# Nanobody substitutions against the protease Prp

The target is the ribosomal processing cysteine protease Prp from an Oscillospiraceae bacterium.

Target sequence: MITAVFYKKGSDFSGFRVSGHAGYDDHGFDIVCASVSSAVELTADLITDSFKFKAETEVADNAVTLKIAEISEENQKTASKIIEGLKVHLDFLGKSFERTIKTKISEV

Starting nanobody, numbered sequentially along the chain: QVQLQESGGGLVQAGGSLRLSCAASGSGISSLRYGWYRQAPGKQREFVAISGVFYDSYAGSVKGRFTISRDNAKNTVYLQMNSLEPEDTAVYYCNVRRLAIDYWGQGTQVTVSA

The predicted pose of the binder on its target:
């Protein structure tokens, strides 16, 4: 099971933590794990490289955390929409591959 | 900017083993995805292995013989090369890719003698 926790501050998403393993297929051939990795990599790259928003990132074994640092209110709204896009995508992927992905929101 | 430094190359007899290391440094470094590529004399650079957060993938020619691994605390990726063959002789490059930008190391020479 991959668990994706989305941090929310008021109405804005401020970060996420994606961790675990989908358990859909054998290790190294799990298309759900590959799909989640690609989506998380794209989202992080958009935030840190394309938009150059300040963010703290942490990578551990089978886990990645990204938290938006202090940025302008306008940029916070943009980052929030990018992170929301990841959540919507993972929700859809979890419907296609039952019991592989769980998403939840954590108020911070 | 991401800076990559490979090490661990050398001369080894066929059937032998080597372990390559690549240390990443720099601001905003991504430990999300590391890659190993290689280039033999007169050939194009070819894919060897990728380590993502949730998956690893290998070129067919090295699957079962090579293992990619990572130490996220040290921002370091490794390539364990077992059962080496003369056809594995090449300069091995470490790679980090962010969006459309590739960051490359200087390469480390691996020579496998018959």

All structures and outcomes here are model predictions, untested by experiment.

## Tyrosine 55 to lysine

Is the binder with tyrosine 55 to lysine at least as good as the parent sequence, here the starting nanobody? No, it is predicted to fall far short. Tyr55 in CDR2 rests against the target's Ala34 and Ser37, while the lysine design cannot be placed reliably. A flexible, charged chain probably covers these small residues less well than a ring.

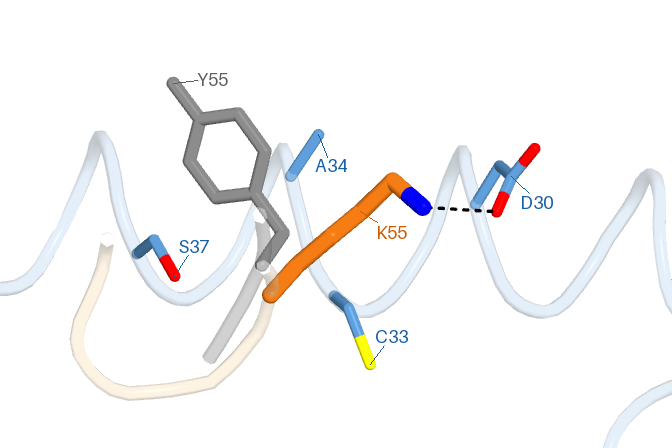
Tyrosine 55 to lysine near Ala34 and Ser37, with the old side chain gray, the new one orange and target residues blue. Dashes in these pictures mark polar contacts in a single prediction; the text follows the consensus of the predictions, so the two can differ.

## Valine 53 to methionine

Does valine 53 to methionine help, hinder or do neither? It hinders predicted binding. Val53 in CDR2 lies against the target's Asn62 and Ala63, and methionine leaves the binding position uncertain. The site may prefer a compact hydrophobic side chain.

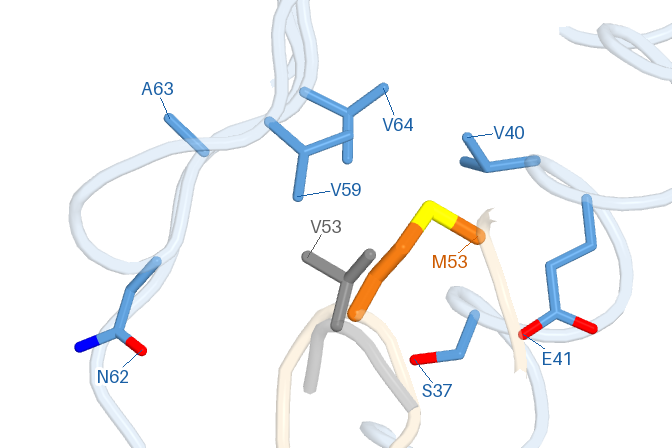
Valine 53 to methionine near the target's Asn62 and Ala63.

## Phenylalanine 54 to glutamine

What is the likely effect of phenylalanine 54 to glutamine? Likely a large loss in binding. Phe54 in CDR2 nestles among the target's Val18, Ser19, Cys33, Val36, Ser37, Asn62 and Val64, and its backbone hydrogen-bonds to Ser37. Glutamine yields no dependable complex, presumably because a polar amide suits this partly hydrophobic pocket poorly.

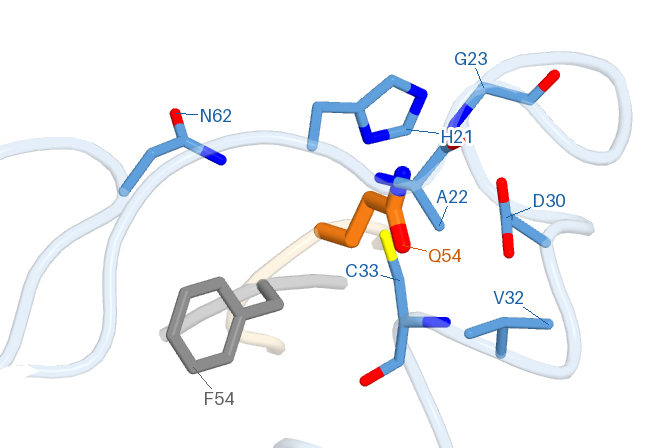
Phenylalanine 54 to glutamine, laid onto the parent's pose, near the target's Asp30, Cys33 and Asn62.

## Arginine 98 to phenylalanine

Does arginine 98 to phenylalanine measure up to the parent sequence? No, its predicted binding is much weaker. Arg98 in CDR3 forms salt bridges with the target's Asp45 and Asp49 and a hydrogen bond with Thr48. Phenylalanine can supply neither kind of bond, and the design finds no convincing placement.

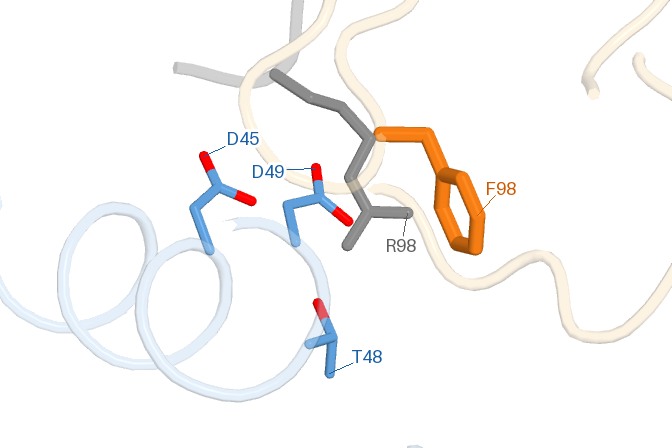
Arginine 98 to phenylalanine, laid onto the parent's pose, beside the target's Asp45, Thr48 and Asp49.

## Phenylalanine 54 to valine

What is the verdict on phenylalanine 54 to valine? A severe hindrance, the model predicts. The ring's pocket contacts give way to an uncertain complex. Since valine is also hydrophobic, size and shape seem to matter too.

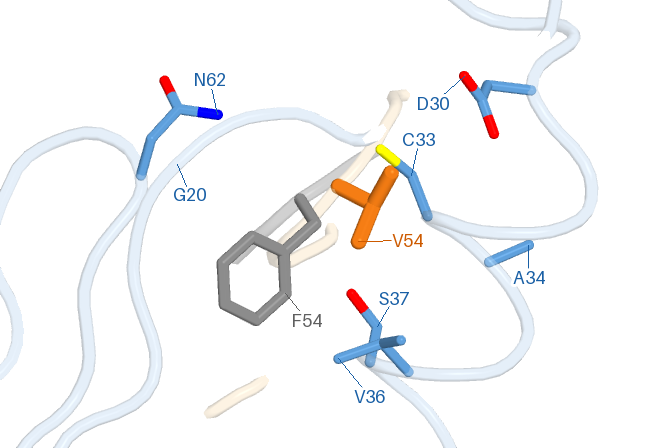
Phenylalanine 54 to valine, laid onto the parent's pose, near the target's Cys33, Val36 and Ser37.

## Arginine 98 to asparagine

What should we expect from arginine 98 to asparagine? Likely a loss in binding. Asn98 still touches and hydrogen-bonds to the target's Asp49, but the salt bridges and the Thr48 bond disappear. A short, neutral side chain appears to replace arginine only in part.

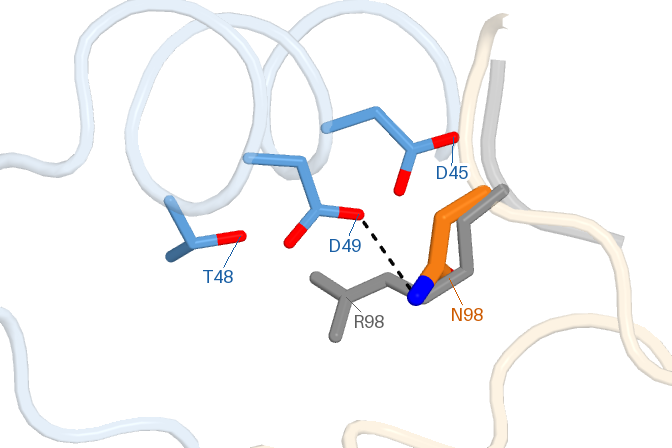
Arginine 98 to asparagine beside the target's Asp45, Thr48 and Asp49.

## Arginine 33 to leucine and valine 53 to serine

Do arginine 33 to leucine and valine 53 to serine together match the parent sequence? No, they are predicted to fall far below it. Arg33 in CDR1 touches the target's Glu41, and Val53 touches its Asn62 and Ala63. The new design has no reliable placement, and either the lost charge or the lost hydrophobic surface could be responsible.

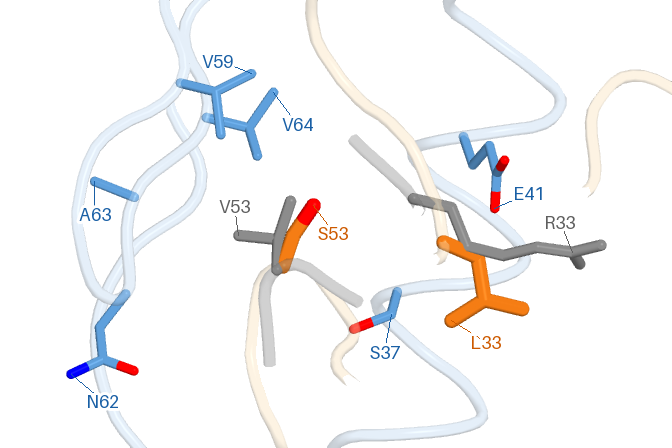
Arginine 33 to leucine and valine 53 to serine near the target's Glu41, Asn62 and Ala63.

## Tyrosine 58 to valine

Is tyrosine 58 to valine a help, a hindrance or neither? A predicted help, so this design becomes the parent sequence. Neither residue at this CDR2 position keeps steady contact with the target. However, the binder's Val53 gains backbone hydrogen bonds to the target's Ser37 and Glu41, and Phe54 reaches target Ala63, while Tyr55 leaves Ser37. The benefit may come indirectly, from how the loop settles.

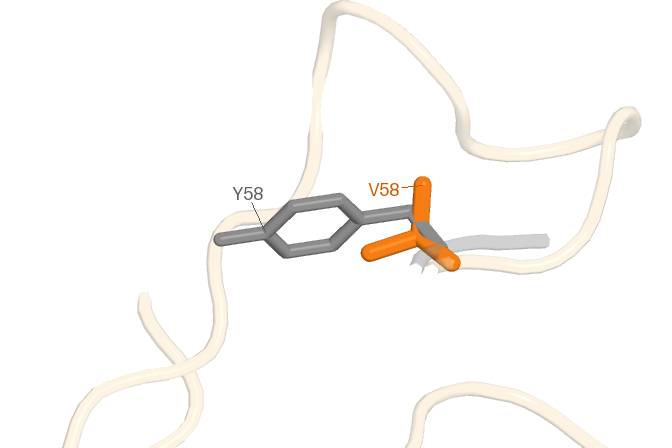
Tyrosine 58 to valine, with no target residue close enough to draw.

## Glycine 52 to asparagine and phenylalanine 54 to valine

What is the likely effect of glycine 52 to asparagine with phenylalanine 54 to valine? Likely a large loss in binding. Gly52 in CDR2 only grazes the target's Ser37 and Glu41, Phe54 fills the pocket, and replacing both leaves the complex unsettled. Valine alone was already damaging, so asparagine's part is unclear.

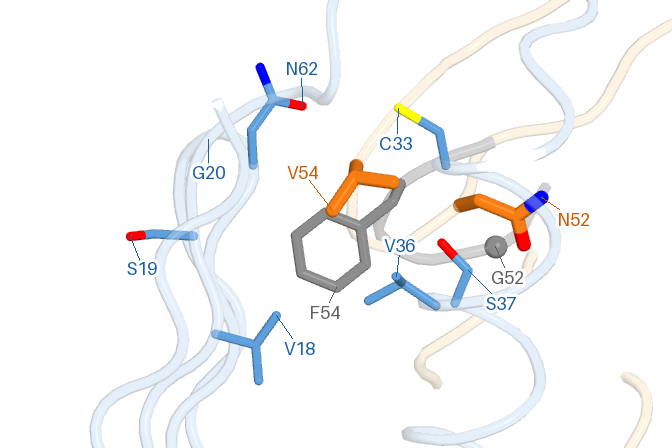
Glycine 52 to asparagine and phenylalanine 54 to valine near the target's Cys33, Val36 and Ser37.

## Serine 30 to tyrosine and alanine 100 to phenylalanine

Does the design with serine 30 to tyrosine and alanine 100 to phenylalanine reach the parent's level? Yes, it is predicted to surpass it, and both substitutions carry forward. Ser30 in CDR1 just brushes the target's Thr57, whereas Tyr30 lies against Thr57 and Val59 and hydrogen-bonds to Thr48. In CDR3, Phe100 trades alanine's backbone bond to target Asp49 for contact with Ser50.

The binder's Arg98 now bridges to Asp49 alone and loses its Thr48 bond, while Leu99 gains contact with Asp49. The rings plausibly extend the interface, but neither can be credited separately.

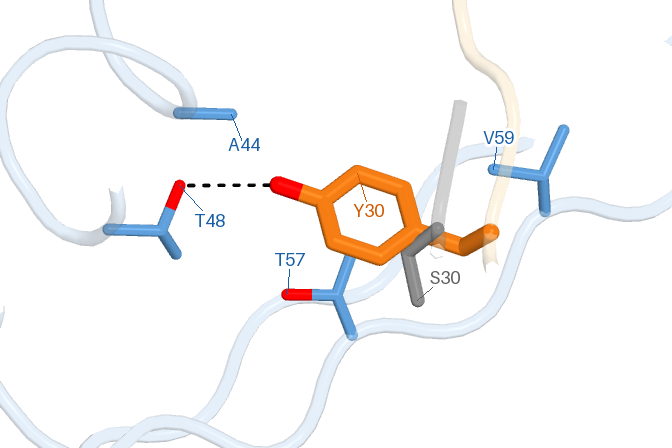
Serine 30 to tyrosine near the target's Thr48, Thr57 and Val59.

## Phenylalanine 54 to serine and phenylalanine 100 to serine

How do phenylalanine 54 to serine and phenylalanine 100 to serine fare together? They are a major hindrance to predicted binding. One ring leaves the pocket, the other leaves the target's Ser50, and no trustworthy complex emerges. Earlier results make position 54 a suspect, though both may contribute.

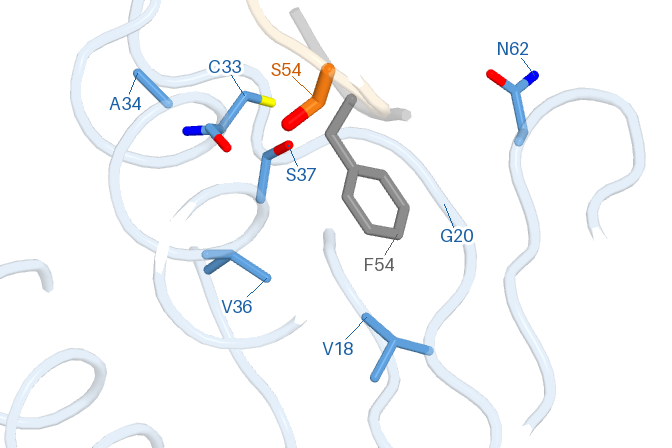
Phenylalanine 54 to serine near the target's Val18, Cys33 and Val36.

## Leucine 99 to aspartate

What is leucine 99 to aspartate likely to do? Likely weaken binding greatly. Leu99 in CDR3 rests against the target's Asp45 and Asp49. Aspartate keeps the backbone bond to Asp49 but brings a negative charge beside it, probably causing repulsion. The binder's Tyr30 and Val53 also lose their hydrogen bonds to the target.

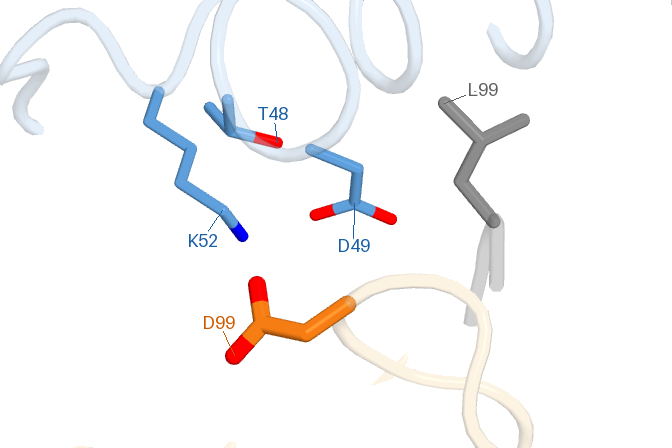
Leucine 99 to aspartate near the target's Thr48, Asp49 and Lys52, with the parent laid onto the new pose.

## Serine 31 to isoleucine

Is serine 31 to isoleucine at least as good as the parent sequence? Yes, it is predicted to be better, and it becomes the new parent. Both residues at this CDR1 position only skim the target's Val59, so the contacts do not explain the gain.

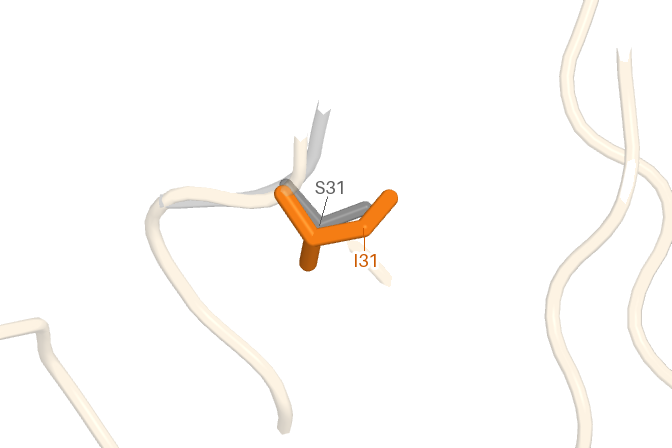
Serine 31 to isoleucine, with no target residue close enough to draw.

## Arginine 33 to threonine and leucine 99 to glycine

Do arginine 33 to threonine and leucine 99 to glycine help or hinder? Together they hinder predicted binding. In the parent, Arg33 forms salt bridges with the target's Glu41 and Asp45, while threonine offers only a hydrogen bond to Glu41. Gly99 lacks leucine's side-chain contacts, and its backbone bonds to Asp45 instead of Asp49. The binder's Tyr30 and Leu32 gain contacts, but Val53 loses its backbone bonds and Phe100 leaves target Ser50. Either substitution could contribute.

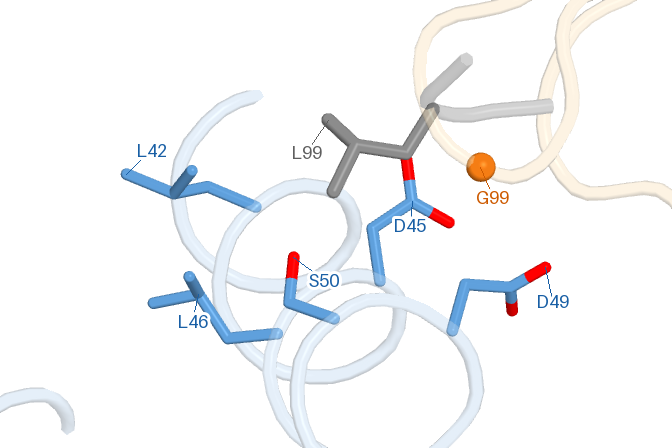
Leucine 99 to glycine near the target's Asp45, Asp49 and Ser50.

## Arginine 98 to lysine and leucine 99 to alanine

What is the likely effect of arginine 98 to lysine with leucine 99 to alanine? Likely a loss in binding. Lys98 bridges to the target's Asp45 as well as Asp49, and Ala99 still touches Asp49 but moves its backbone bond to Asp45. Despite new contacts from the binder's Tyr30 and Leu32, Arg33 loses its Asp45 bridge and Val53 its backbone bonds. Keeping the charge is apparently not enough in this pairing.

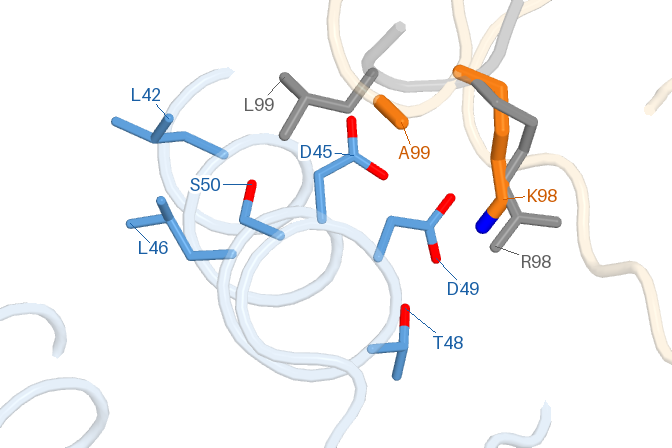
Arginine 98 to lysine and leucine 99 to alanine near the target's Asp45 and Asp49.

## Arginine 98 to asparagine in the current parent

Does arginine 98 to asparagine match the present parent sequence? No, it is predicted to fall short. The salt bridge to the target's Asp49 becomes a simple contact, again suggesting that positive charge is useful here.

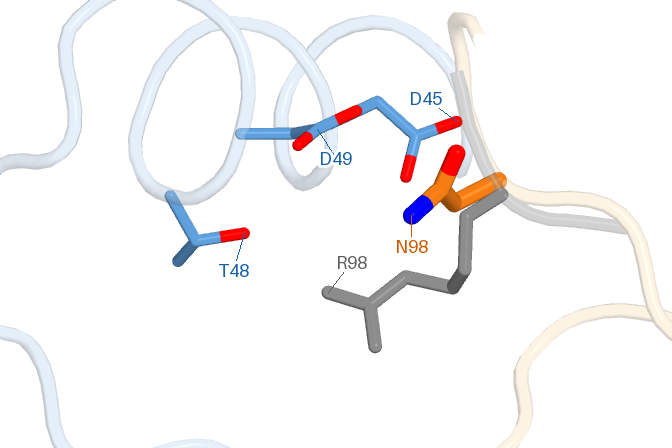
Arginine 98 to asparagine beside the target's Asp45, Thr48 and Asp49.

## Arginine 33 to threonine

What is the verdict on arginine 33 to threonine alone? A predicted hindrance. A hydrogen bond to the target's Glu41 replaces the salt bridges to Glu41 and Asp45. The binder's Tyr30, Leu32 and Tyr55 gain contacts, but Val53 loses its backbone bonds and Leu99 its bond to target Asp49. Arginine's reach and charge probably help seat the binder against the acidic helix.

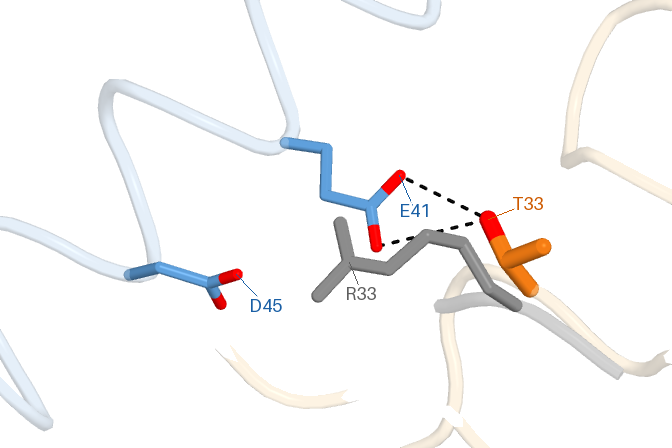
Arginine 33 to threonine beside the target's Glu41 and Asp45.

## Phenylalanine 100 to arginine

What should we expect from phenylalanine 100 to arginine? Likely a loss in binding. Phe100 sits against the target's Ser50, whereas arginine only brushes Asp49 and Ser50 and forms no salt bridge. The binder's Leu32 gains target Val64, but Leu99 loses its close fit against Asp49. The ring seems more useful here than extra charge.

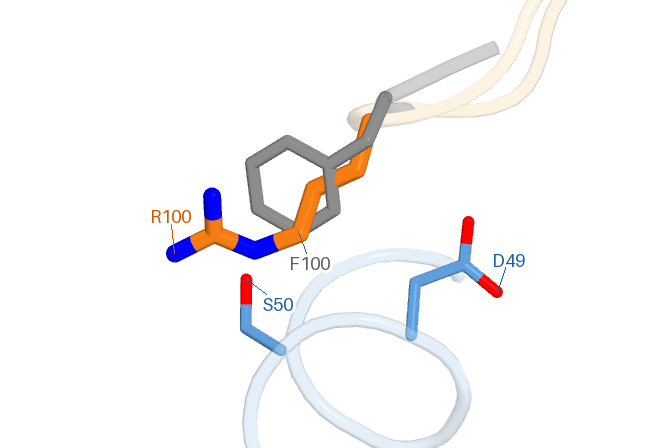
Phenylalanine 100 to arginine near the target's Asp49 and Ser50.

## Glycine 52 to leucine and leucine 99 to alanine

Do glycine 52 to leucine and leucine 99 to alanine keep pace with the parent sequence? No, predicted binding is weaker. Leu52 meets the target's Ser37 more closely than glycine does, while Ala99 shifts its backbone bond from Asp49 to Asp45. The binder's Tyr30 and Leu32 gain contacts, but Arg33's Asp45 bridge and Val53's backbone bonds are lost. The same shifts accompany the other Ala99 design, which hints at position 99 without isolating it.

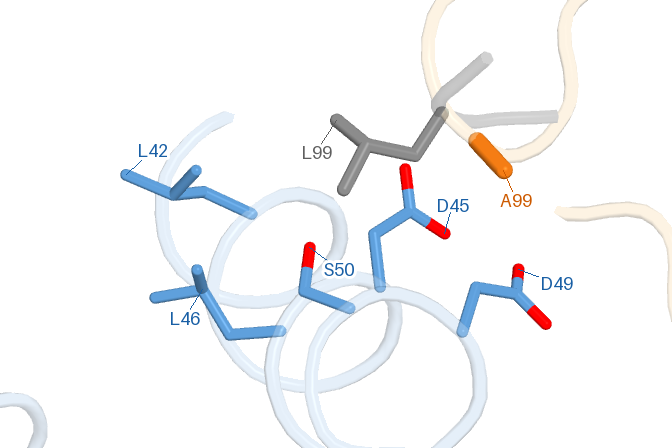
Leucine 99 to alanine near the target's Asp45, Asp49 and Ser50.

## The resulting design

The best design combines serine 30 to tyrosine, serine 31 to isoleucine, tyrosine 58 to valine and alanine 100 to phenylalanine. It is predicted to bind far better than the starting nanobody, with a confidently modelled interface.

Final sequence: QVQLQESGGGLVQAGGSLRLSCAASGSGIYILRYGWYRQAPGKQREFVAISGVFYDSVAGSVKGRFTISRDNAKNTVYLQMNSLEPEDTAVYYCNVRRLFIDYWGQGTQVTVSA

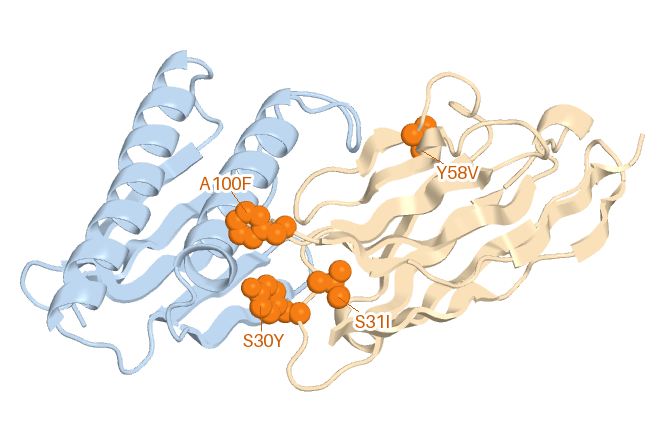
The final complex, with the target pale blue, the binder pale orange and side chains that differ from the start as orange spheres.

## What this target wants from a binder

In CDR2, the predictions favor a large aromatic residue, Phe54, in the pocket around the target's Val18, Cys33 and Val36. Beside it they favor compact Val53, its backbone bonded to target Ser37 and Glu41, and the Tyr55 ring against target Ala34.

Along the target's acidic helix, they favor long, positive side chains: Arg33 facing Glu41 and Asp45, and Arg98 facing Asp49, with uncharged Leu99 alongside. The binder's aromatic Tyr30 and Phe100 are favored as a pair, reaching the target's Thr48, Thr57, Val59 and Ser50. Ile31 and Val58 help in the model despite little or no direct contact.

The predictions argue against small or polar replacements for the binder's Phe54, neutral residues at 33 or 98, methionine at 53, lysine at 55, arginine at 100 and negative charge at 99.